Mutations in a minibinder against an M20/M25/M40 family metallo-hydrolase

The target was an M20/M25/M40 family metallo-hydrolase from Lactobacillaceae.

Target sequence: MTIDDYVRENQQQFINLLANFVSQKSLSQTGEGIQTTVKFLKELLEQFIHAKVEIIETAGNPIIIATLSPEKDNEYLFYGHYDVQLPGKLAEWKVKPFKLTQRDGRLYGRGTGDNKGQLVAQICGFYVYQQLYGELPFTARILIEGEGRLEVRTSFKQFVP

Starting binder: QKEKEKERKEKIEELLEIIEEIGKTYGDISPEVIELLKKIIKNAHSPESFPAAVNKFAEEYVEKNNIEVMIMFYILLIVAGALDEKDEQ

Here is the predicted structure of the unmutated complex.
Amino acid sequence: MTIDDYVRENQQQFINLLANFVSQKSLSQTGEGIQTTVKFLKELLEQFIHAKVEIIETAGNPIIIATLSPEKDNEYLFYGHYDVQLPGKLAEWKVKPFKLTQRDGRLYGRGTGDNKGQLVAQICGFYVYQQLYGELPFTARILIEGEGRLEVRTSFKQFVP
Amino acid sequence: QKEKEKERKEKIEELLEIIEEIGKTYGDISPEVIELLKKIIKNAHSPESFPAAVNKFAEEYVEKNNIEVMIMFYILLIVAGALDEKDEQ
């Protein structure tokens, strides 16, 4: 079974994961939905890809660190953020921003392009690797922060050795 | 050693074919993105390429909103990293 065949055969499962993530109101400006989003991601990371998950409370929104294959010699850092900006005026949206909508083979919803789509893609990539090849030969750490839409780039370097 | 090299070469060729299929199937992917993916796979032994390439591709591809292509990209990067680790042992 090729990678391409596996992804296509499981496409609906991956779209459903993205739909669940997009439905989380993870608004960094207001704090609405942050705690439920963190809980959602922790459960997803633990159950779907069997990661060891650490939640780091900060003065701002929590940071999630997921670790896969912790005993390996080399380590790679993967990055994402779970927060989104406030939607613009809702009357200007063609669809509801927190409901994933598929049209003409494309996915629409708040955060699908920054950064929930990329984050789900990373998580699904690890899942597919595990299903086809088994345990990673390297340690992967996935750092997921809640202030990506609030100019917090500098603080991330402080958590990466 | 010879069988490890043959298996690795076959895997690399498979990944390159998948990248070509991505380009044909998702016609709105720029040729520059396709060439970057090919570079990453061909240069799996380059230690400076993986983290930076992952971040740059993710930022550049955000405009496509195509989850399947993004998933395949990350799988390819993970596999390329795995191939690099086997060569160091």
């Amino acid at each position: 079974m090729t990678i391409d065949d596996y992804v296509r055969e499981n496409q609906q499962q991956f779209i459903n994961l993205l739909a669940n993530f997009v439905s989380q109101k993870s608004l960094s400006q207001t704090g609405e939905g942050i705690q439920t989003t963190v809980k959602f991601l922790k459960e997803l990371l633990e159950q779907f890809i069997h990661a060891k998950v650490e939640i780091i409370e900060t003065a701002g929104n929590p940071i999630i660190i997921a670790t896969l294959s912790p005993e390996k010699d080399n380590e790679y850092l993967f990055y994402g953020h779970y927060d989104v900006q406030l939607p613009g005026k809702l009357a200007e949206w063609k669809v509801k921003p927190f409901k994933l909508t598929q049209r003409d083979g494309r996915l629409y919803g708040r955060g699908t392009g920054d950064n929930k789509g990329q984050l789900v893609a990373q998580i699904c990539g690890f899942y597919v690797y595990q299903q086809l090849y088994g345990e990673l030969p390297f340690t992967a750490r996935i750092l997921i922060e809640g202030e990506g839409r609030l100019e917090v780039r500098t603080s991330f370097k402080q958590f990466v050795p | 050693q010879k069988e490890k090299e043959k298996e690795r070469k076959e895997k690399i060729e498979e990944l390159l074919e998948i990248i070509e299929e991505i380009g044909k199937t998702y016609g709105d992917i720029s040729p520059e993105v396709i060439e970057l993916l090919k570079k990453i796979i061909k240069n799996a032994h380059s230690p400076e390429s993986f983290p930076a390439a992952v971040n740059k591709f993710a930022e550049e591809y955000v405009e496509k909103n195509n989850i399947e292509v993004m998933i395949m990209f990350y799988i390819l990067l993970i596999v390329a990293g795995a191939l690099d680790e086997k060569d160091e042992q």

All structures and binding outcomes described here were computed, and none was measured.

The first mutant, N55T/A82L, altered the third and fourth helices of the starting binder, which had no reliable placement on the target and so no assignable contacts. It was predicted to bind more weakly. Its placement was equally uncertain, leaving no structural explanation.

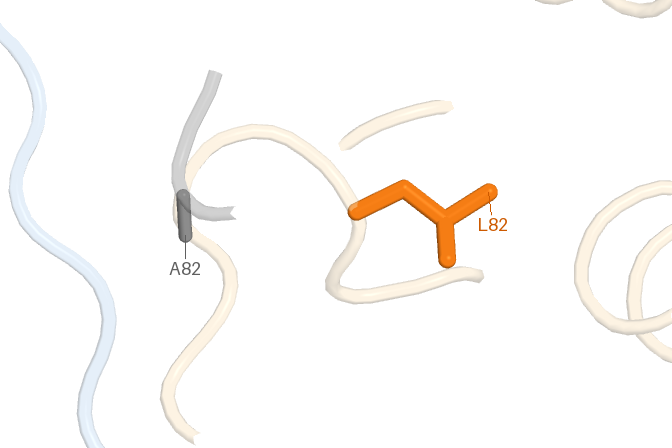
A82L, with the old binder overlaid on the new pose and no target residue near enough to draw; close-ups show old side chains in gray, new ones in orange and target residues in blue. Here and below, any dashes link polar atoms that lie close in one sampled model; some don't hold up in repeat predictions, and the text doesn't count them.

I67Q/M70Q/V79A replaced three hydrophobic residues of the fourth helix, again without known partners. Predicted binding was worse than for the starting design. The mutations removed nonpolar surface that might have served in binding, but no dependable pose emerged to support this idea.

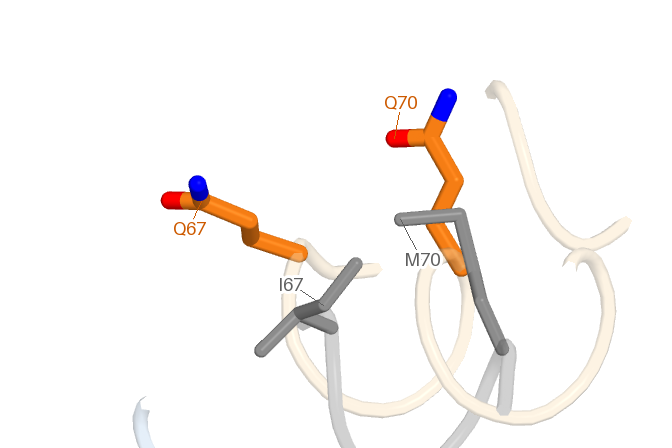
I67Q and M70Q, with the old binder overlaid on the new pose and no target residue within drawing range.

E68A/Y74K removed an acid and exchanged an aromatic ring for a basic side chain on the same helix, at positions with no established contacts. This mutant was predicted to bind worse and remained without a clear binding mode.

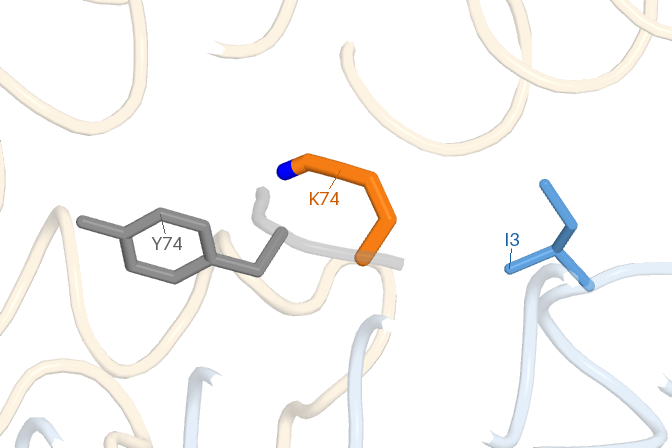
Y74K near target I3, with the old binder overlaid on the new pose.

I67E/E68L/I71W swapped the polar and nonpolar character of two neighbors and enlarged a third residue, none with a known target partner. Weaker binding was predicted. No credible complex formed to show why, and the starting design remained the current lead.

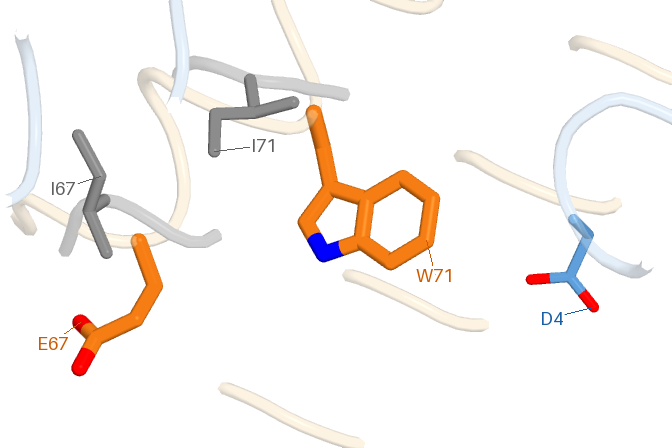
I71W and I67E, with target D4 drawn and the old binder overlaid on the new pose.

K9E/N65M reversed a charge in the first helix and made a residue in the loop before the fourth helix nonpolar; neither had assignable contacts. The mutant was predicted to bind more tightly and became the current lead. It settled into a defined pose, yet neither E9 nor M65 touched the target consistently, so any benefit was presumably indirect.

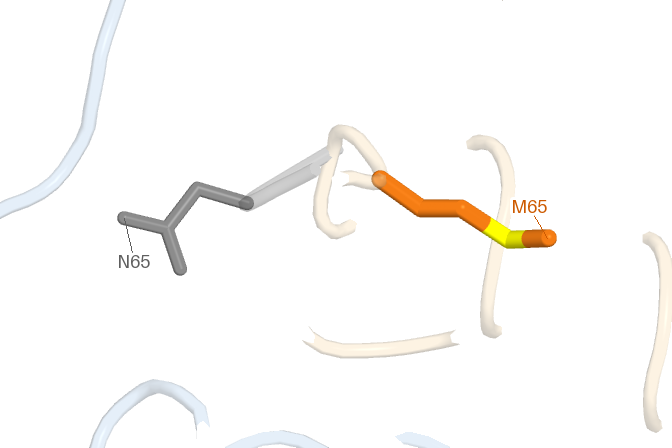
N65M, with the old binder overlaid on the new pose and no target residue close enough to show.

I67L/I75T/E88S was built on that lead. Binder I67 had rested against target I15, L107 and A121, binder I75 against target I3, G125 and V128, and E88, near the C terminus, had no lasting partner. The mutant was predicted to bind much more tightly and became the current lead, carrying all five mutations forward. L67 kept the earlier contacts and added target F14 and L18, suggesting that leucine, which branches farther from the backbone, filled this hydrophobic patch better. T75 still met I3 and V128 while hydrogen bonding to the backbone of G125, and S88 lay against target P137. Elsewhere, binder I18 and I22 gained contact with target D4, and binder E63 with target Q118. No single mutation could be given the credit.

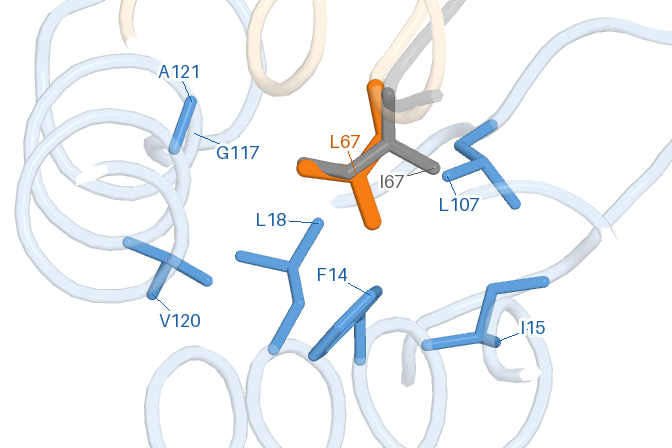
I67L among target F14, I15, L18, L107, G117, V120 and A121.

In I18D/M72K/V79Y, the replaced residues were binder I18, which had touched target T2, I3 and D4; M72, which had touched target D4 and V7; and V79, which had touched target Y129 and Y133. Binding was predicted to be weaker than for the current lead. K72 and Y79 kept their partners, and K72 formed a salt bridge with D4, but it also sat near the positive charge of target R8. D18 lost its hold on the target, binder I22 left D4, and binder E68 came close to that same acid. Lost packing and charge repulsion may have outweighed the salt bridge.

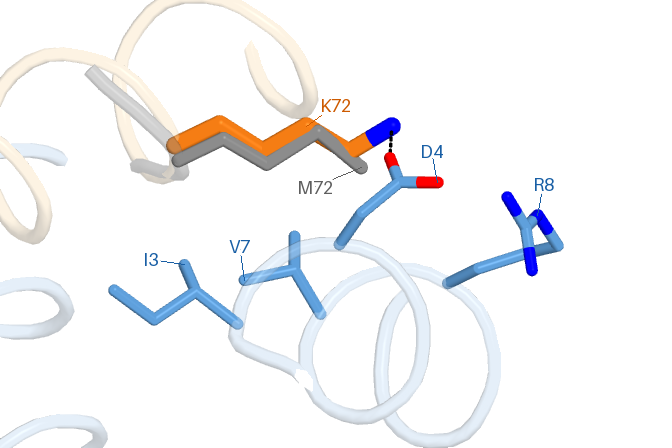
M72K beside target I3, D4, V7 and R8.

E21N/T75Y changed binder E21, which only grazed target D4, and T75, which lay on target I3 and V128 and bonded to the G125 backbone. The mutant was predicted to bind worse. N21 made no stable contact. Y75 reached additional target residues, Y129, L132 and Y133, but lacked the hydrogen bond. The binder shifted, bringing its E68 onto target V7 and separating its I18 and I22 from D4 and its E63 from Q118. The ring was probably too large for a site where the helix runs close to a target glycine.

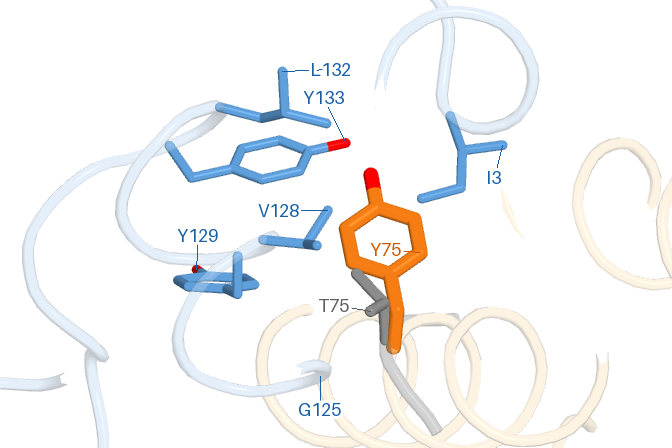
T75Y with target I3, G125, V128, Y129, L132 and Y133.

I18D/P51I/Y74N again replaced the isoleucine on target T2, I3 and D4, together with binder P51, which brushed target Y76, and binder Y74, which covered target A121 and Q122. Much weaker binding was predicted. D18 and I51 had no consistent contacts, while the new asparagine still met A121 and Q122. The pose moved, and the I22 and E63 contacts disappeared. An aspartate was likely a poor neighbor for target D4, and asparagine offered less packing surface than tyrosine.

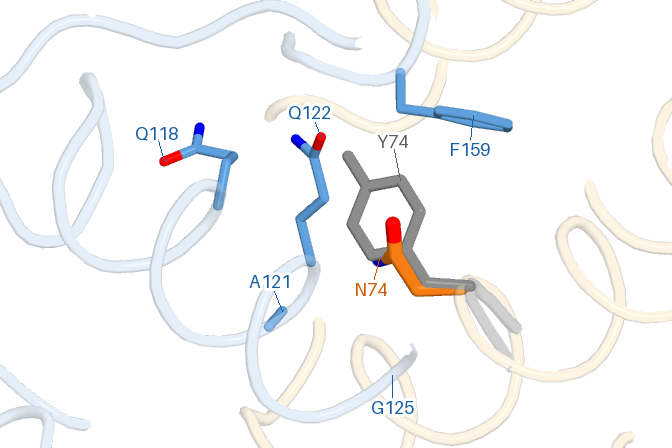
Y74N with target Q118, A121, Q122, G125 and F159.

E68Y/I71F/V79D altered three positions along the fourth helix. E68 had lain at the fringe of target V7, R8 and Q11, I71 had nestled among target V7, F14, A121 and C124, and V79 had met target Y129 and Y133. This mutant was predicted to bind far worse, and it could no longer be placed reliably. Crowding by phenylalanine and a charge against the two tyrosines were both plausible causes.

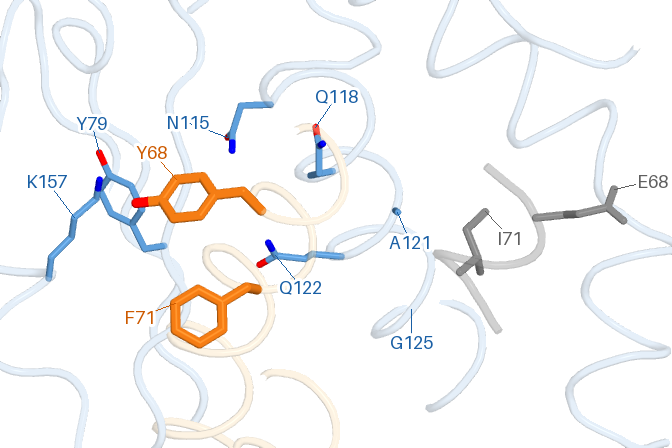
I71F and E68Y overlaid on the earlier design's pose, with target Y79, N115, Q118, A121, Q122, G125 and K157.

K11M/L15F/E68N involved peripheral binder residues: K11 had no regular partner, L15 skimmed target I3 and Y133, and E68 skimmed target V7, R8 and Q11. Predicted binding weakened sharply. N68 packed against V7 and Q11 and hydrogen bonded to Q11, but M11 and F15 did not engage the target. The binder moved and lost the contacts of I18, I22 and E63. The larger F15 may have disturbed the first helix, although the contacts did not identify a cause.

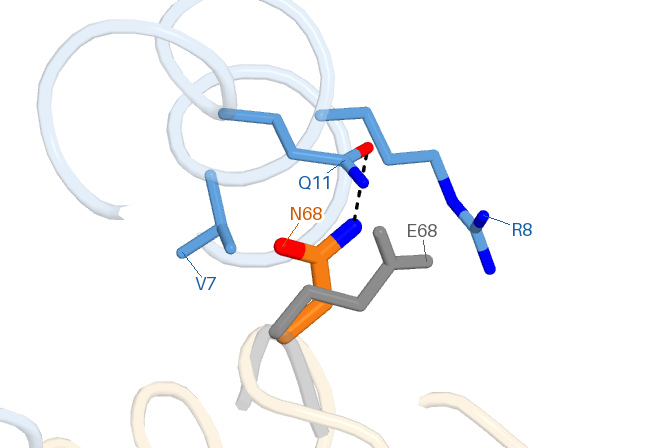
E68N facing target V7, R8 and Q11.

P51I/E68L/E85Q combined the two fringe positions, P51 near target Y76 and E68 near target V7, R8 and Q11, with binder E85, a tail residue that hydrogen bonded to target N74 and lay against it, P137 and F138. The mutant was predicted to bind more weakly. Locally, I51 settled on Y76, L68 met V7 and Q11, and Q85 bonded to both N74 and Y76 while retaining P137 and F138. However, the pose shifted and binder I18 left target D4, so the gains at the edges may have come at the expense of the overall fit.

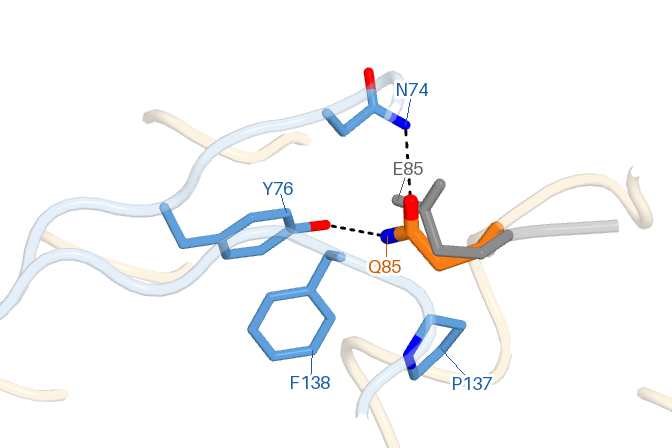
E85Q with target N74, Y76, P137 and F138.

I22A/L67V/E85Q shortened binder I22, which touched target D4, and L67, which filled the patch of target F14, I15, L18, L107 and A121; it also repeated the mutation beside target N74, P137 and F138. It was predicted to bind much worse. A22 fell out of contact and V67 reached only L107, although Q85 again bonded to N74 and Y76. Binder E63 also lost target Q118, and M72 lost V7. Valine was probably too short for the patch, consistent with the narrowing of contacts from leucine to isoleucine to valine.

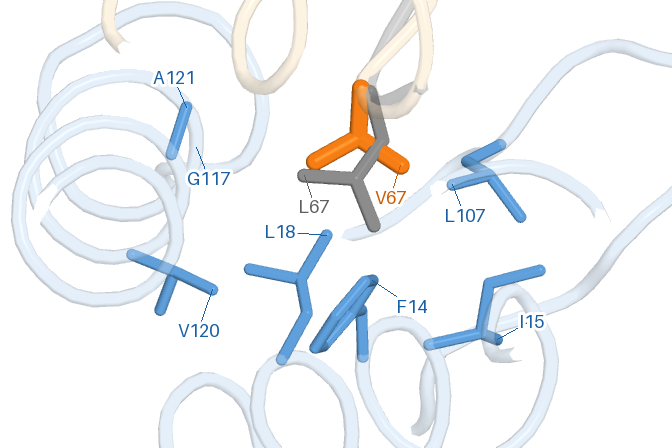
L67V among target F14, I15, L18, L107, G117, V120 and A121.

I18V/E85D trimmed one carbon each from binder I18, on target T2, I3 and D4, and E85, on target N74, P137 and F138. Predicted binding was essentially unchanged, and the current lead was retained. V18 kept T2 and D4, whereas D85 kept only P137 and lost the hydrogen bond. That bond therefore appeared dispensable, and a smaller nonpolar residue seemed adequate at position 18.

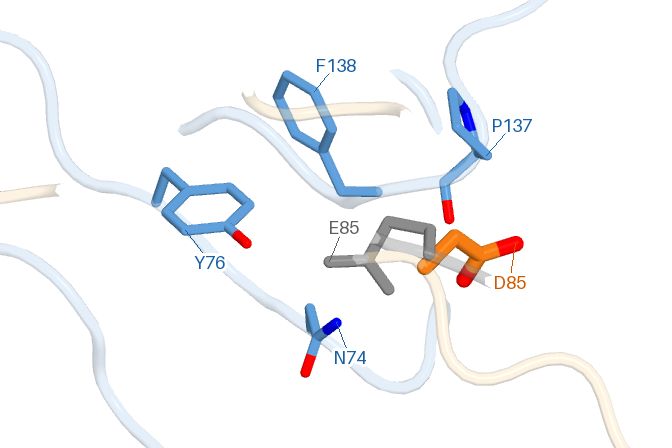
E85D with target N74, Y76, P137 and F138.

E68P/M70E/M72L changed binder E68, at the edge of target V7, R8 and Q11; M70, against target G117, Q118 and A121; and M72, against target D4 and V7. The prediction was for far weaker binding. None of the new residues held a contact, and the displaced binder also lost those of I18, I22 and E63. Proline may have distorted the helix, and glutamate was likely a poor substitute for methionine against an uncharged surface.

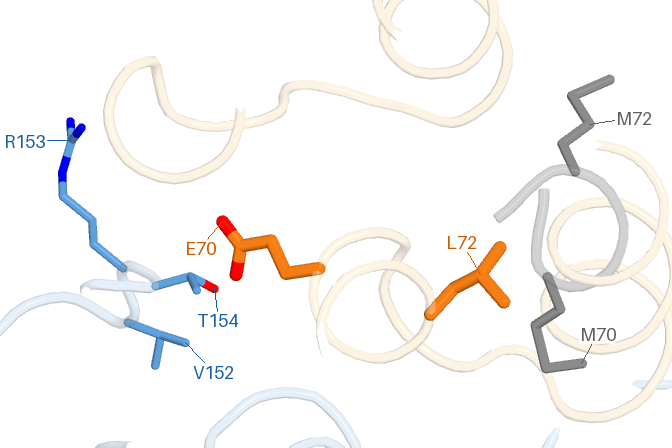
M72L and M70E, with the old binder overlaid on the new pose and target V152, R153 and T154 drawn.

N55A/M72F/L76K replaced binder N55, which had no persistent contact, M72, on target D4 and V7, and L76, on target I3. This mutant was predicted to bind much more weakly. A55 stayed out of contact, F72 met I3 and D4 instead of D4 and V7, and K76 barely reached I3. The pose shifted, putting binder E68 on V7 and breaking the I18, I22 and E63 contacts. A rigid ring and a charged side chain probably suited this end of the target helix less well than methionine and leucine.

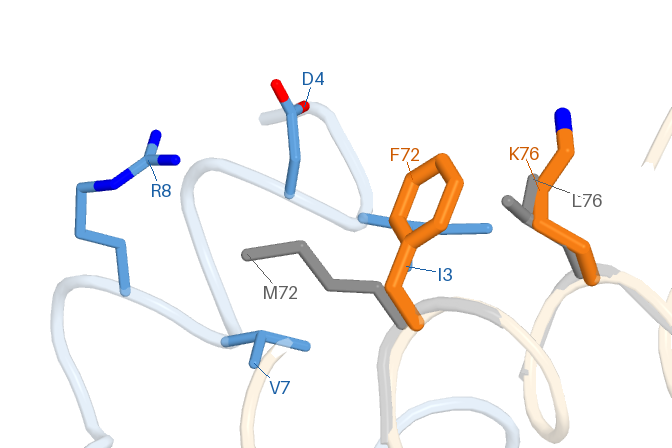
M72F and L76K beside target I3, D4, V7 and R8.

The best design overall was K9E/N65M/I67L/I75T/E88S, which had a confidently modelled interface and was predicted to bind far better than the starting binder.

Final binder: QKEKEKEREEKIEELLEIIEEIGKTYGDISPEVIELLKKIIKNAHSPESFPAAVNKFAEEYVEKMNLEVMIMFYTLLIVAGALDEKDSQ

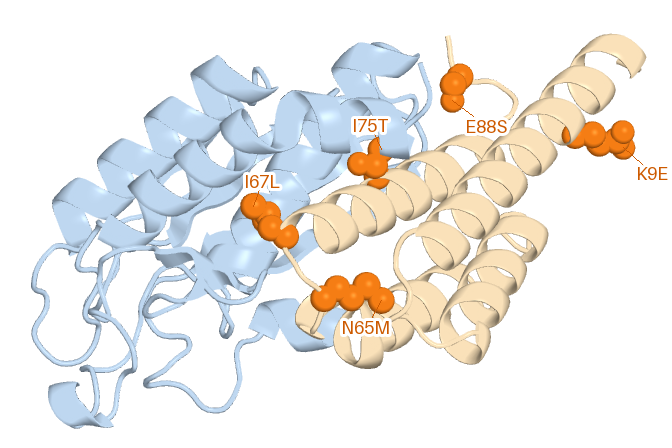
The final complex, with the target in pale blue, the binder in pale orange and side chains that differ from the start as orange spheres.

For this target, the predictions favored a largely nonpolar face on the binder's fourth helix, although combined mutations left individual contributions uncertain. They favored leucine at 67 for the target patch around F14, I15, L18 and L107, isoleucine at 71 between V7 and C124, and a small threonine at 75 that could bond to the G125 backbone. Around these, binder M70 and Y74 covered target A121 and its neighbors, M72 and L76 met the target's first helix, and I78, V79 and A82 lay along target Y129. Aliphatic residues at binder positions 18 and 22 near target D4, and the backbone hydrogen bond from binder E63 to target Q118, supported this arrangement, while the tail near target P137 tolerated a shorter acid at 85. The predictions disfavored mutants with charges at binder positions 18, 70, 72, 76 or 79, aromatic rings at 71, 72 or 75, a shorter side chain at 67, or proline at 68, as well as those that gained peripheral contacts while displacing the binder.